# Mutational analysis of a minibinder against a ferric uptake regulation protein

The target is the ferric uptake regulation protein from Bacteroidales.

Target sequence: MQEKEVYDYLTAHGVKASVQRVAVMQYLLQQMGHPTVDEIYQALVDHIPTLSKTTVYNTLRLLMEHGVVRMLTIDGKNANFDGVTEPHAHFLCHQCGRIFNIESPSELLAAPPTAPQGFAIETADLYYRGVCPDCLAKQDT

Starting binder sequence: PVYRVRARYDDRRDEPDVRIEQLINGRWLEHVADPLDDEQRAANRNFARRLGVRLDLRRGDSLTRTVTQ

Predicted structure:
Amino acid sequence: MQEKEVYDYLTAHGVKASVQRVAVMQYLLQQMGHPTVDEIYQALVDHIPTLSKTTVYNTLRLLMEHGVVRMLTIDGKNANFDGVTEPHAHFLCHQCGRIFNIESPSELLAAPPTAPQGFAIETADLYYRGVCPDCLAKQDT
Amino acid sequence: PVYRVRARYDDRRDEPDVRIEQLINGRWLEHVADPLDDEQRAANRNFARRLGVRLDLRRGDSLTRTVTQ
């Protein structure tokens, strides 16, 4: 996604653009990975000398509040961030630590469970854990 | 890249209040949006100095300077 497209996307979701906000959002939209705060900071700091980890974290929190970023808690050690907000599942490989997008039936993510009366479900996450194909191949050799 | 440094003396903090803007696709965008903490204020001042902008401001002073790198 080009910088202008990211600017327009943020503006459409009620986020006032800044160089750092556009850069964080663009990085997430260009990545197929699920970076942590530190990974985002390290990727951007050489090009944006005014950047701090605090600013990256605050930017991510703002973007989550405006519905353009999701936080993943699949790893338990670090929060991972995703610029894709359409419902989908994630897979954590315990052996290599990579997180994969999994195309799962959206019914599992879109259908609320049978909730007790009076609960308002706002989000749902589907996490798989196991061993990825590359790591399985190493086990068979 | 084209930067614009805007500085105004901040009486309350007794220091220059520095904003860094960058020209992107015909628009001036601030590097960091409000609210700023002390780390971000210092980073803005430090970057202005790296761009060659002197911050010898006194009470009531302001400056605006465009820098191309």
């Amino acid at each position: 996604m080009q910088e202008k497209e990211v600017y327009d996307y943020l503006t459409a979701h009620g986020v006032k653009a800044s160089v750092q906000r556009v850069a964080v959002m663009q990085y997430l939209l260009q990545q197929m990975g699920h970076p942590t705060v530190d990974e985002i900071y390290q990727a951007l700091v050489d090009h944006i000398p005014t950047l701090s980890k605090t600013t990256v974290y605050n930017t991510l929190r703002l973007l989550m509040e405006h519905g353009v970023v999701r936080m993943l808690t699949i790893d338990g050690k670090n929060a991972n961030f995703d610029g894709v907000t359409e419902p989908h599942a994630h897979f954590l490989c315990h052996q290599c630590g990579r997180i994969f997008n999994i195309e799962s039936p959206s019914e599992l993510l879109a259908a609320p469970p049978t909730a007790p009366q009076g609960f308002a479900i706002e989000t749902a996450d589907l996490y798989y854990r196991g061993v990825c194909p590359d790591c399985l191949a190493k086990q068979d050799t | 890249p084209v930067y614009r440094v805007r500085a105004r003396y901040d009486d309350r903090r007794d220091e220059p209040d520095v904003r860094i803007e960058q020209l992107i696709n015909g628009r001036w965008l601030e590097h960091v949006a409000d609210p700023l903490d002390d780390e971000q204020r210092a980073a803005n001042r430090n970057f202005a100095r790296r761009l060659g902008v002197r911050l010898d401001l006194r009470r009531g002073d302001s400056l605006t300077r465009t820098v191309t790198q």

All structures and outcomes described here are computed predictions, unverified by measurement.

## Aspartate 34 to threonine, glutamate 39 to phenylalanine

Computationally, the binder carrying Thr34 and Phe39 binds less favorably than its parent sequence, the starting binder. Loop residue Asp34 grazes target Arg21, whereas Thr34 has no stable contact. In helix 1, Phe39 rests against target Ser52, as Glu39 does. Removing a negative charge near the arginine may contribute.

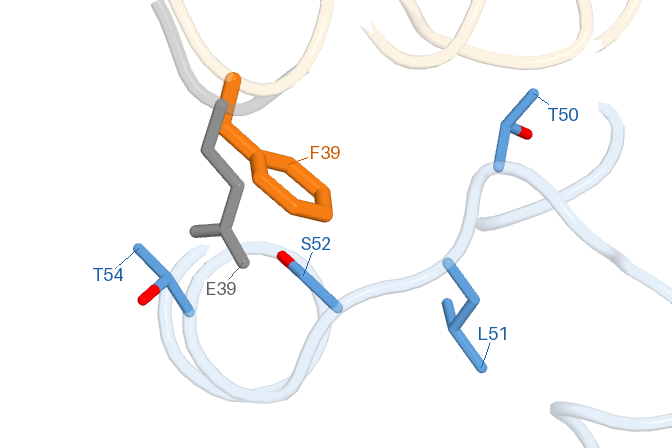
Glutamate 39 to phenylalanine near target Thr50, Leu51, Ser52 and Thr54, with the old side chain gray, the new one orange and target residues blue. The close-ups each come from a single predicted structure, whose polar contacts are dashed; the text follows the consensus of the predictions, so the two can differ.

## Arginine 8 to serine, asparagine 44 to histidine

Engineered into the parent sequence, Ser8 and His44 tighten predicted binding. Position 8, in strand 1, has no stable target contact with either residue. In helix 1, Asn44 only brushes target Thr50, while the larger histidine ring packs against it. Binder Asp34 also gains a salt bridge to target Arg21, and binder Arg27 no longer lies near the like charge of target Lys4. Any of these changes could help. This design becomes the parent sequence.

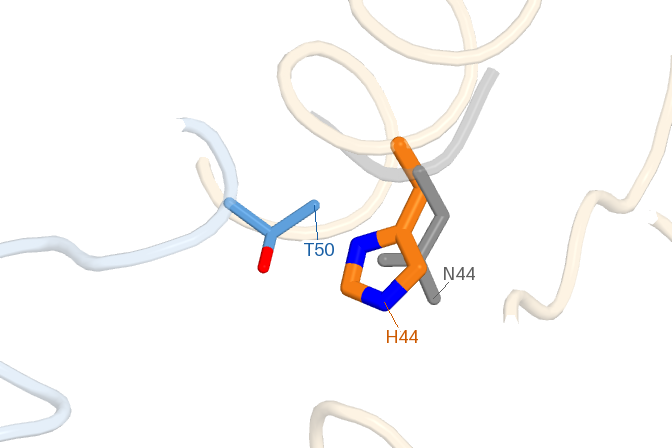
Asparagine 44 to histidine beside target Thr50.

## Isoleucine 20 to serine, leucine 29 to threonine

For predicted binding, Ser20 and Thr29 are strongly detrimental. Position 20, in strand 2, stays marginal to target Thr50. In strand 3, Leu29 contacts target Tyr7 and Ser18, but the shorter threonine trades Tyr7 for Val19. Losing hydrophobic contact with the aromatic ring is a plausible cause, and the parent sequence stands.

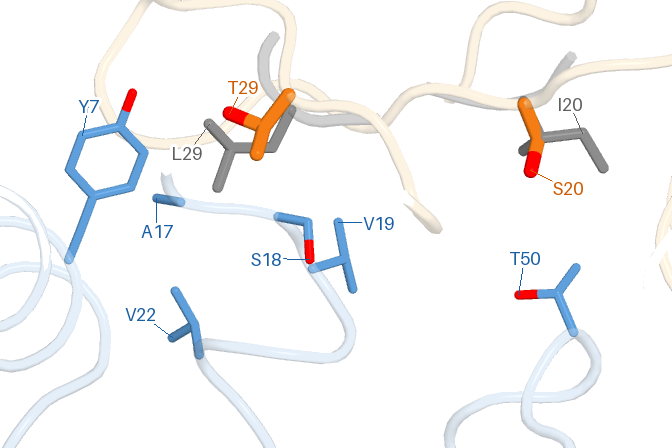
Leucine 29 to threonine and isoleucine 20 to serine, with target Tyr7, Ser18, Val19 and Thr50.

## Leucine 29 to alanine, glutamine 40 to methionine

If the binder takes on Ala29 and Met40, the complex is expected to form far less readily. Alanine gives up target Tyr7 and Ser18 and scarcely reaches Val19. In helix 1, Met40 lies against target Thr55 but loses glutamine's hydrogen bond to it. The salt bridge to target Arg21 also disappears, although binder Glu30 gains one with target Lys16. Neither mutation is kept.

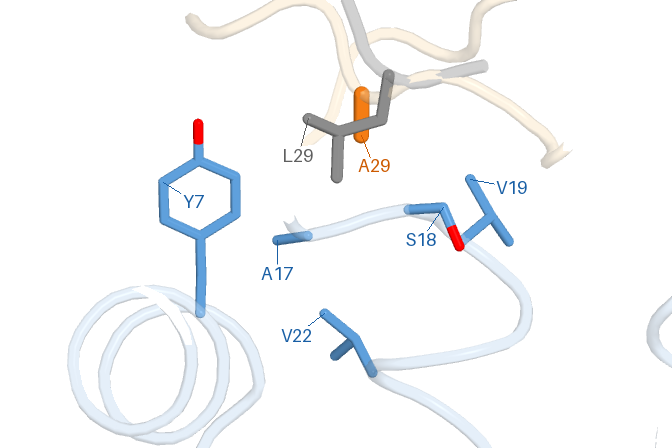
Leucine 29 to alanine near target Tyr7, Ser18 and Val19.

## Glutamine 22 to glutamate, histidine 31 to glutamine, alanine 33 to isoleucine, aspartate 61 to serine

In the model, the binder carrying Glu22, Gln31, Ile33 and Ser61 compares unfavorably with the parent sequence, which is retained. Loop residue Gln31 keeps histidine's contact with target Val19 and hydrogen bond to Thr50, but the backbone bond to target Gln20 shifts to binder Val32. Nearby, Ile33 loses alanine's light contact with target Ser18 and Arg21, and the Arg21 salt bridge breaks, suggesting a disturbed loop. Position 22, in strand 2, still skims target Val19, and loop position 61 stays uninvolved.

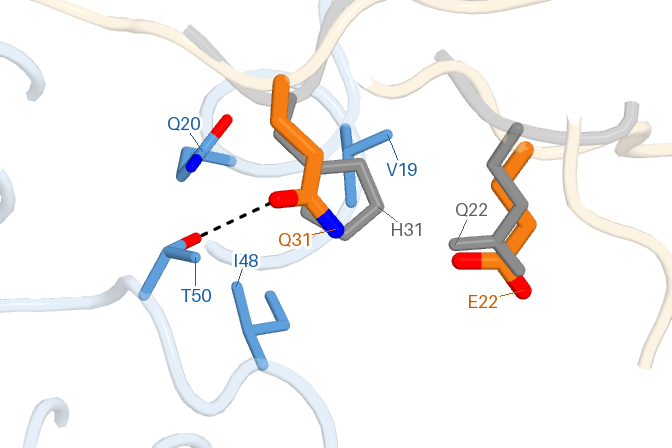
Histidine 31 to glutamine and glutamine 22 to glutamate, with target Val19, Gln20 and Thr50.

## Leucine 29 to lysine, phenylalanine 47 to methionine

Introducing Lys29 and Met47 greatly loosens predicted binding. Lysine contacts and hydrogen-bonds to target Tyr7 but leaves Ser18, and binder Arg27 loses its hold on Tyr7. In helix 1, Met47 covers target Pro49 and Thr50, as Phe47 does. A charge may be poorly tolerated at position 29, or methionine may be a weak substitute for a flat ring. Both are discarded.

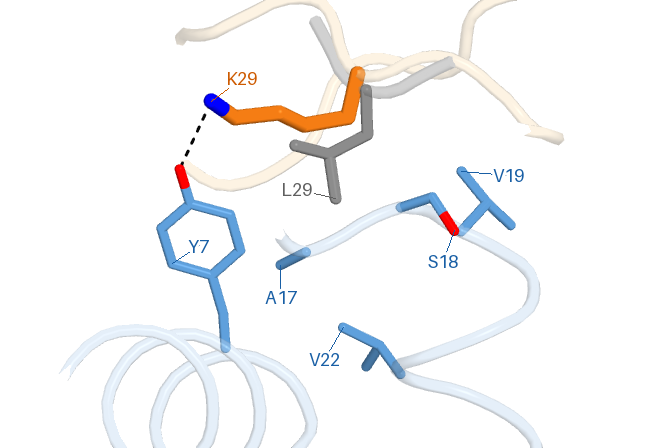
Leucine 29 to lysine near target Tyr7, Ser18 and Val19.

## Proline 16 to valine, isoleucine 24 to arginine, asparagine 25 to glycine, arginine 50 to alanine

As far as computed binding goes, Val16, Arg24, Gly25 and Ala50 are together about neutral. In strand 2, Arg24 keeps isoleucine's contact with target Glu3 and adds a salt bridge, while position 16 remains uninvolved. Loop residue Gly25 loses faint contacts with target Glu3 and Lys4, and helix residue Ala50 loses one with Pro49. These losses may offset the salt bridge, or an exposed ion pair may be worth little. The parent sequence is unchanged.

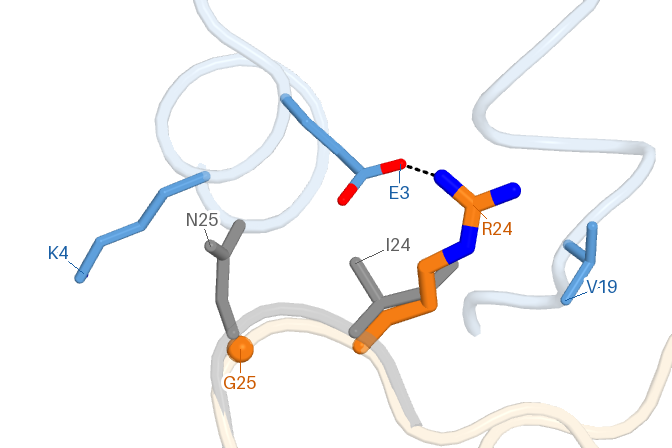
Isoleucine 24 to arginine and asparagine 25 to glycine, with target Glu3, Lys4 and Val19.

## Glutamine 22 to arginine, leucine 29 to methionine, phenylalanine 47 to threonine, arginine 50 to histidine

With Arg22, Met29, Thr47 and His50, the complex is predicted to form much less readily. The model cannot place this binder reliably, so the new contacts are unknown. The mutations alter both the strand facing target Tyr7 and the helix facing Pro49 and Thr50. Loss of the Phe47 ring is one possible cause. None is carried forward.

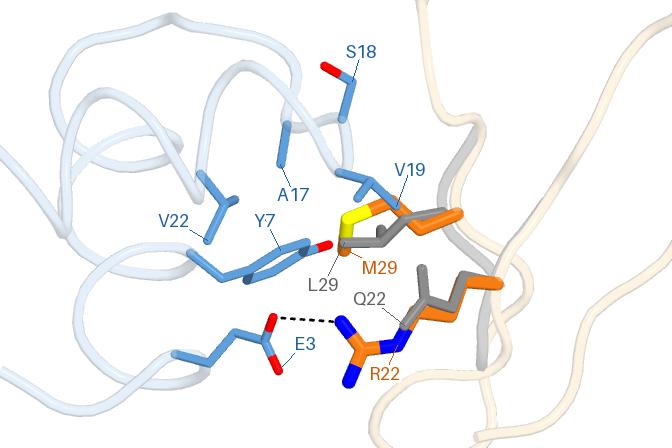
Leucine 29 to methionine and glutamine 22 to arginine, with target Tyr7, Ser18 and Val19.

## Histidine 31 to glutamine, histidine 44 to asparagine

Computationally, the binder carrying Gln31 and Asn44 binds less well than the parent sequence. Gln31 reproduces histidine's contacts with target Val19, Gln20 and Thr50. Asn44, however, withdraws to the edge of Thr50, and the salt bridge to target Arg21 is lost. This reverses gains that arrived with His44, suggesting that it matters, although Gln31 may contribute. Both histidines stay.

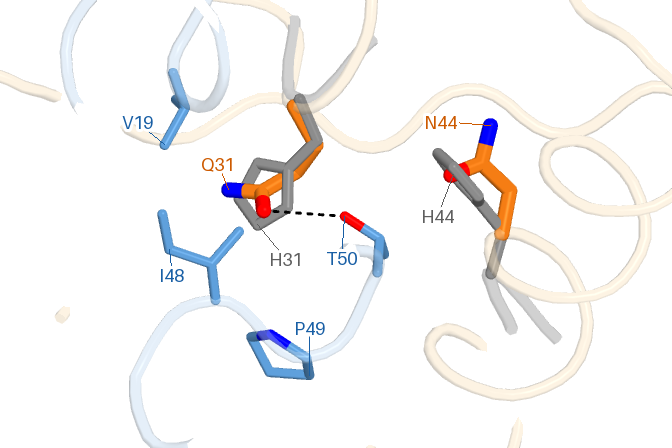
Histidine 31 to glutamine and histidine 44 to asparagine, with target Val19, Ile48, Pro49 and Thr50.

## Alanine 33 to glycine, alanine 43 to glycine

Built into the parent sequence, Gly33 and Gly43 weaken modelled binding. Gly33 loses alanine's slight contact with target Ser18 and Arg21. In helix 1, the Ala43 methyl group sits against target Thr50, which glycine hardly reaches. Glycine may also make the loop and helix more flexible. Both alanines remain.

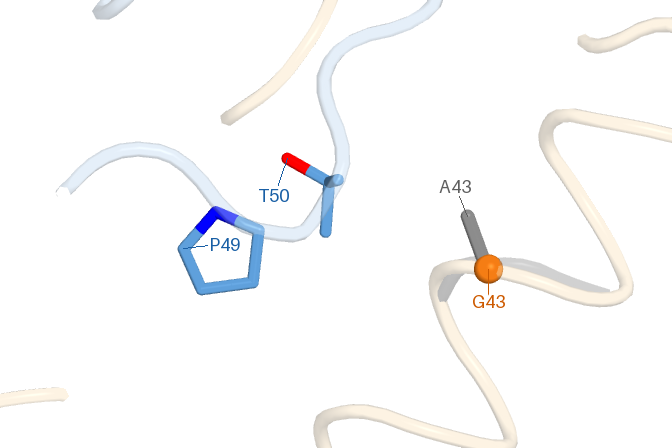
Alanine 43 to glycine near target Pro49 and Thr50.

## Arginine 27 to proline, histidine 31 to asparagine, alanine 43 to glutamine, histidine 44 to glutamine

For predicted binding, Pro27, Asn31, Gln43 and Gln44 are highly detrimental, and no reliable complex emerges. In the parent sequence, which is kept, Arg27 in strand 3 leans on target Tyr7, and the other mutated positions all meet target Thr50. Proline may distort the strand while the other mutations disturb the fit around Thr50.

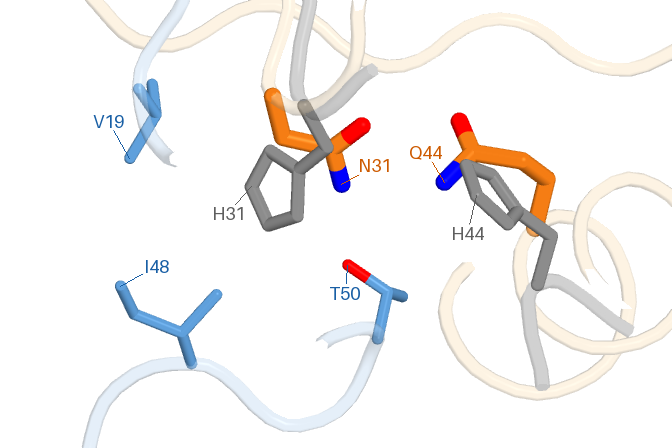
Histidine 31 to asparagine and histidine 44 to glutamine, with target Val19, Ile48 and Thr50.

## Leucine 29 to methionine, alanine 43 to leucine

If the binder receives Met29 and Leu43, the complex is expected to form more readily. The long, flexible methionine keeps target Tyr7 and Ser18 and extends to Ala17 and Val19. Leu43 keeps target Thr50 and also reaches Ser52. Both appear to fill more space with nonpolar side chains, and Met29 is evidently tolerable despite its presence in an earlier, weaker design. This design becomes the parent sequence.

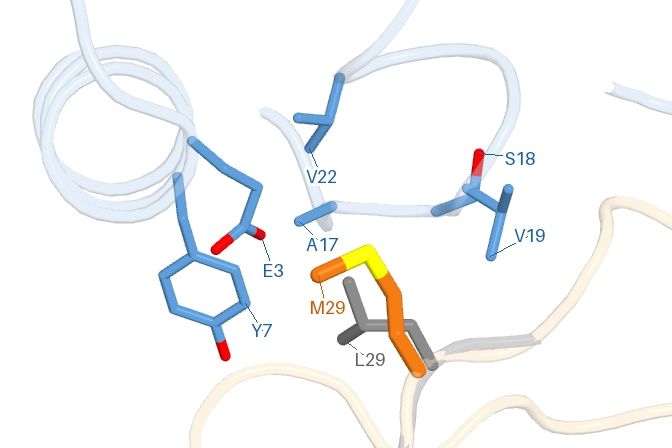
Leucine 29 to methionine, with target Tyr7, Ala17, Ser18 and Val19.

## Arginine 27 to asparagine, leucine 43 to alanine

In the model, the binder carrying Asn27 and Ala43 binds less favorably than the parent sequence. Asn27 loses arginine's contact with target Tyr7, and Ala43 retains Thr50 but not Ser52. Shorter side chains probably leave both patches less covered. Neither mutation is adopted.

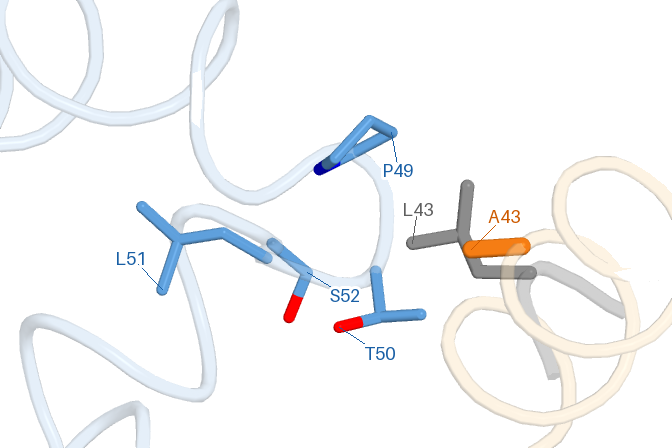
Leucine 43 to alanine near target Pro49, Thr50, Leu51 and Ser52.

## Leucine 43 to glycine, phenylalanine 47 to arginine

Placed in the parent sequence, Gly43 and Arg47 sharply loosen predicted binding. Glycine loses target Ser52 and only grazes Pro49 and Thr50, while arginine keeps Pro49 but releases Thr50. A new hydrogen bond from binder Asp37 to target Ser52 apparently cannot replace this hydrophobic cover. The parent sequence stands.

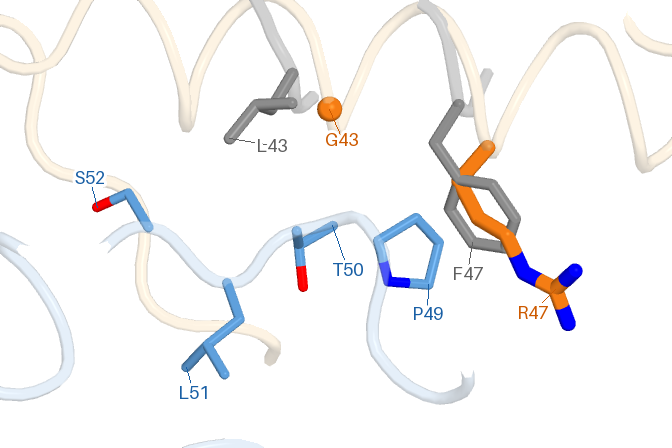
Leucine 43 to glycine and phenylalanine 47 to arginine, with target Pro49, Thr50 and Ser52.

## Isoleucine 24 to proline, glutamate 39 to leucine

As far as computed binding goes, Pro24 and Leu39 are severely detrimental, leaving no dependable binding orientation. In the parent sequence, Ile24 contacts target Glu3 and Glu39 just reaches Ser52. Proline lacks a backbone amide hydrogen and may disrupt strand 2, although Leu39 could also contribute. Both are dropped.

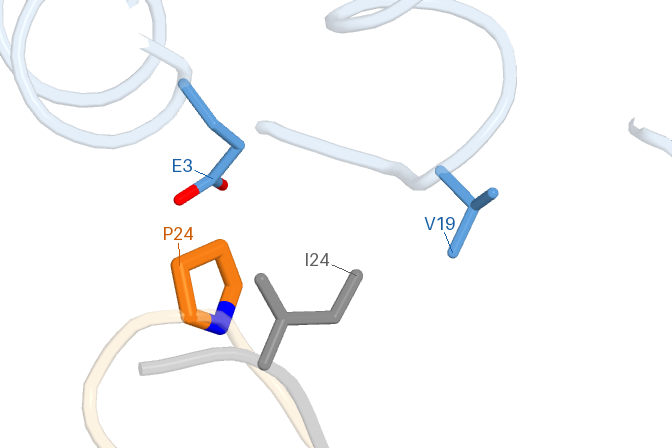
Isoleucine 24 to proline, laid onto the parent's pose, with target Glu3 and Val19.

## Valine 2 to leucine, asparagine 25 to serine, glutamate 30 to tyrosine, aspartate 37 to glycine

With Leu2, Ser25, Tyr30 and Gly37, the complex is predicted to form more readily. Tyr30, in strand 3, keeps the backbone hydrogen bond to target Val19, and position 2, in strand 1, remains uninvolved. In the loops, Ser25 loses a hydrogen bond to target Glu3 and Gly37 a slight contact with Thr54, so the mutated residues' own contacts do not explain the gain.

The effect may be indirect. Binder Ile24 now contacts target Val19, Glu39 hydrogen-bonds to target Ser52, and Gln40 moves its hydrogen bond from target Thr55 to the Thr50 backbone. Meanwhile, Met29 releases target Val19 and Leu43 releases Ser52. All four mutations are kept.

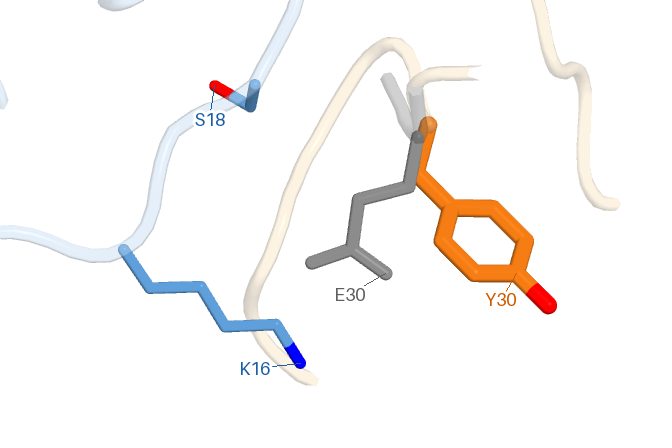
Glutamate 30 to tyrosine near target Lys16 and Ser18.

## Final design and interface requirements

This last design is the best overall, with a confidently modelled interface and far better predicted binding than the starting binder.

Final binder sequence: PLYRVRASYDDRRDEPDVRIEQLISGRWMYHVADPLGDEQRALHRNFARRLGVRLDLRRGDSLTRTVTQ

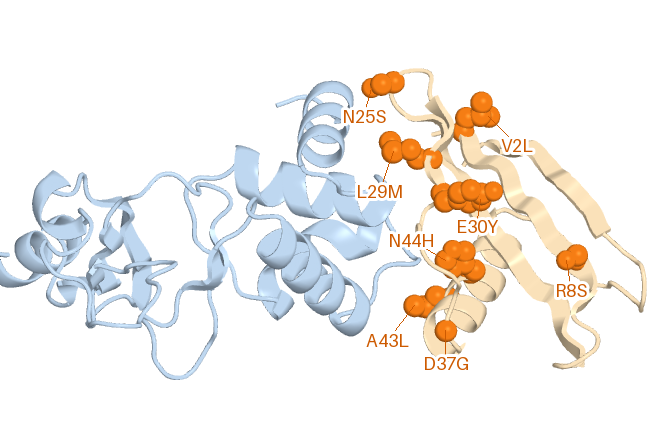
The final complex, with the target pale blue, the binder pale orange and side chains that differ from the start as orange spheres.

The predictions favor a binder that pairs its backbone at positions 30 and 31 with target Val19 and Gln20 and covers a patch on either side. At target Tyr7, they favor a long, nonpolar side chain at position 29, methionine in the best design, supported by Arg27. Around target Pro49 and Thr50, they favor aromatic Phe47, bulky nonpolar Leu43, and histidines at 31 and 44. Polar partners complete the interface: binder Asp34 for target Arg21, Glu39 for Ser52 and Gln40 for the Thr50 backbone.

The predictions disfavor short or charged residues at position 29, glycine at 43, replacement of Phe47, and proline in the strands at 24 or 27. Because every design combines mutations, these preferences are inferred from combinations rather than established for single residues.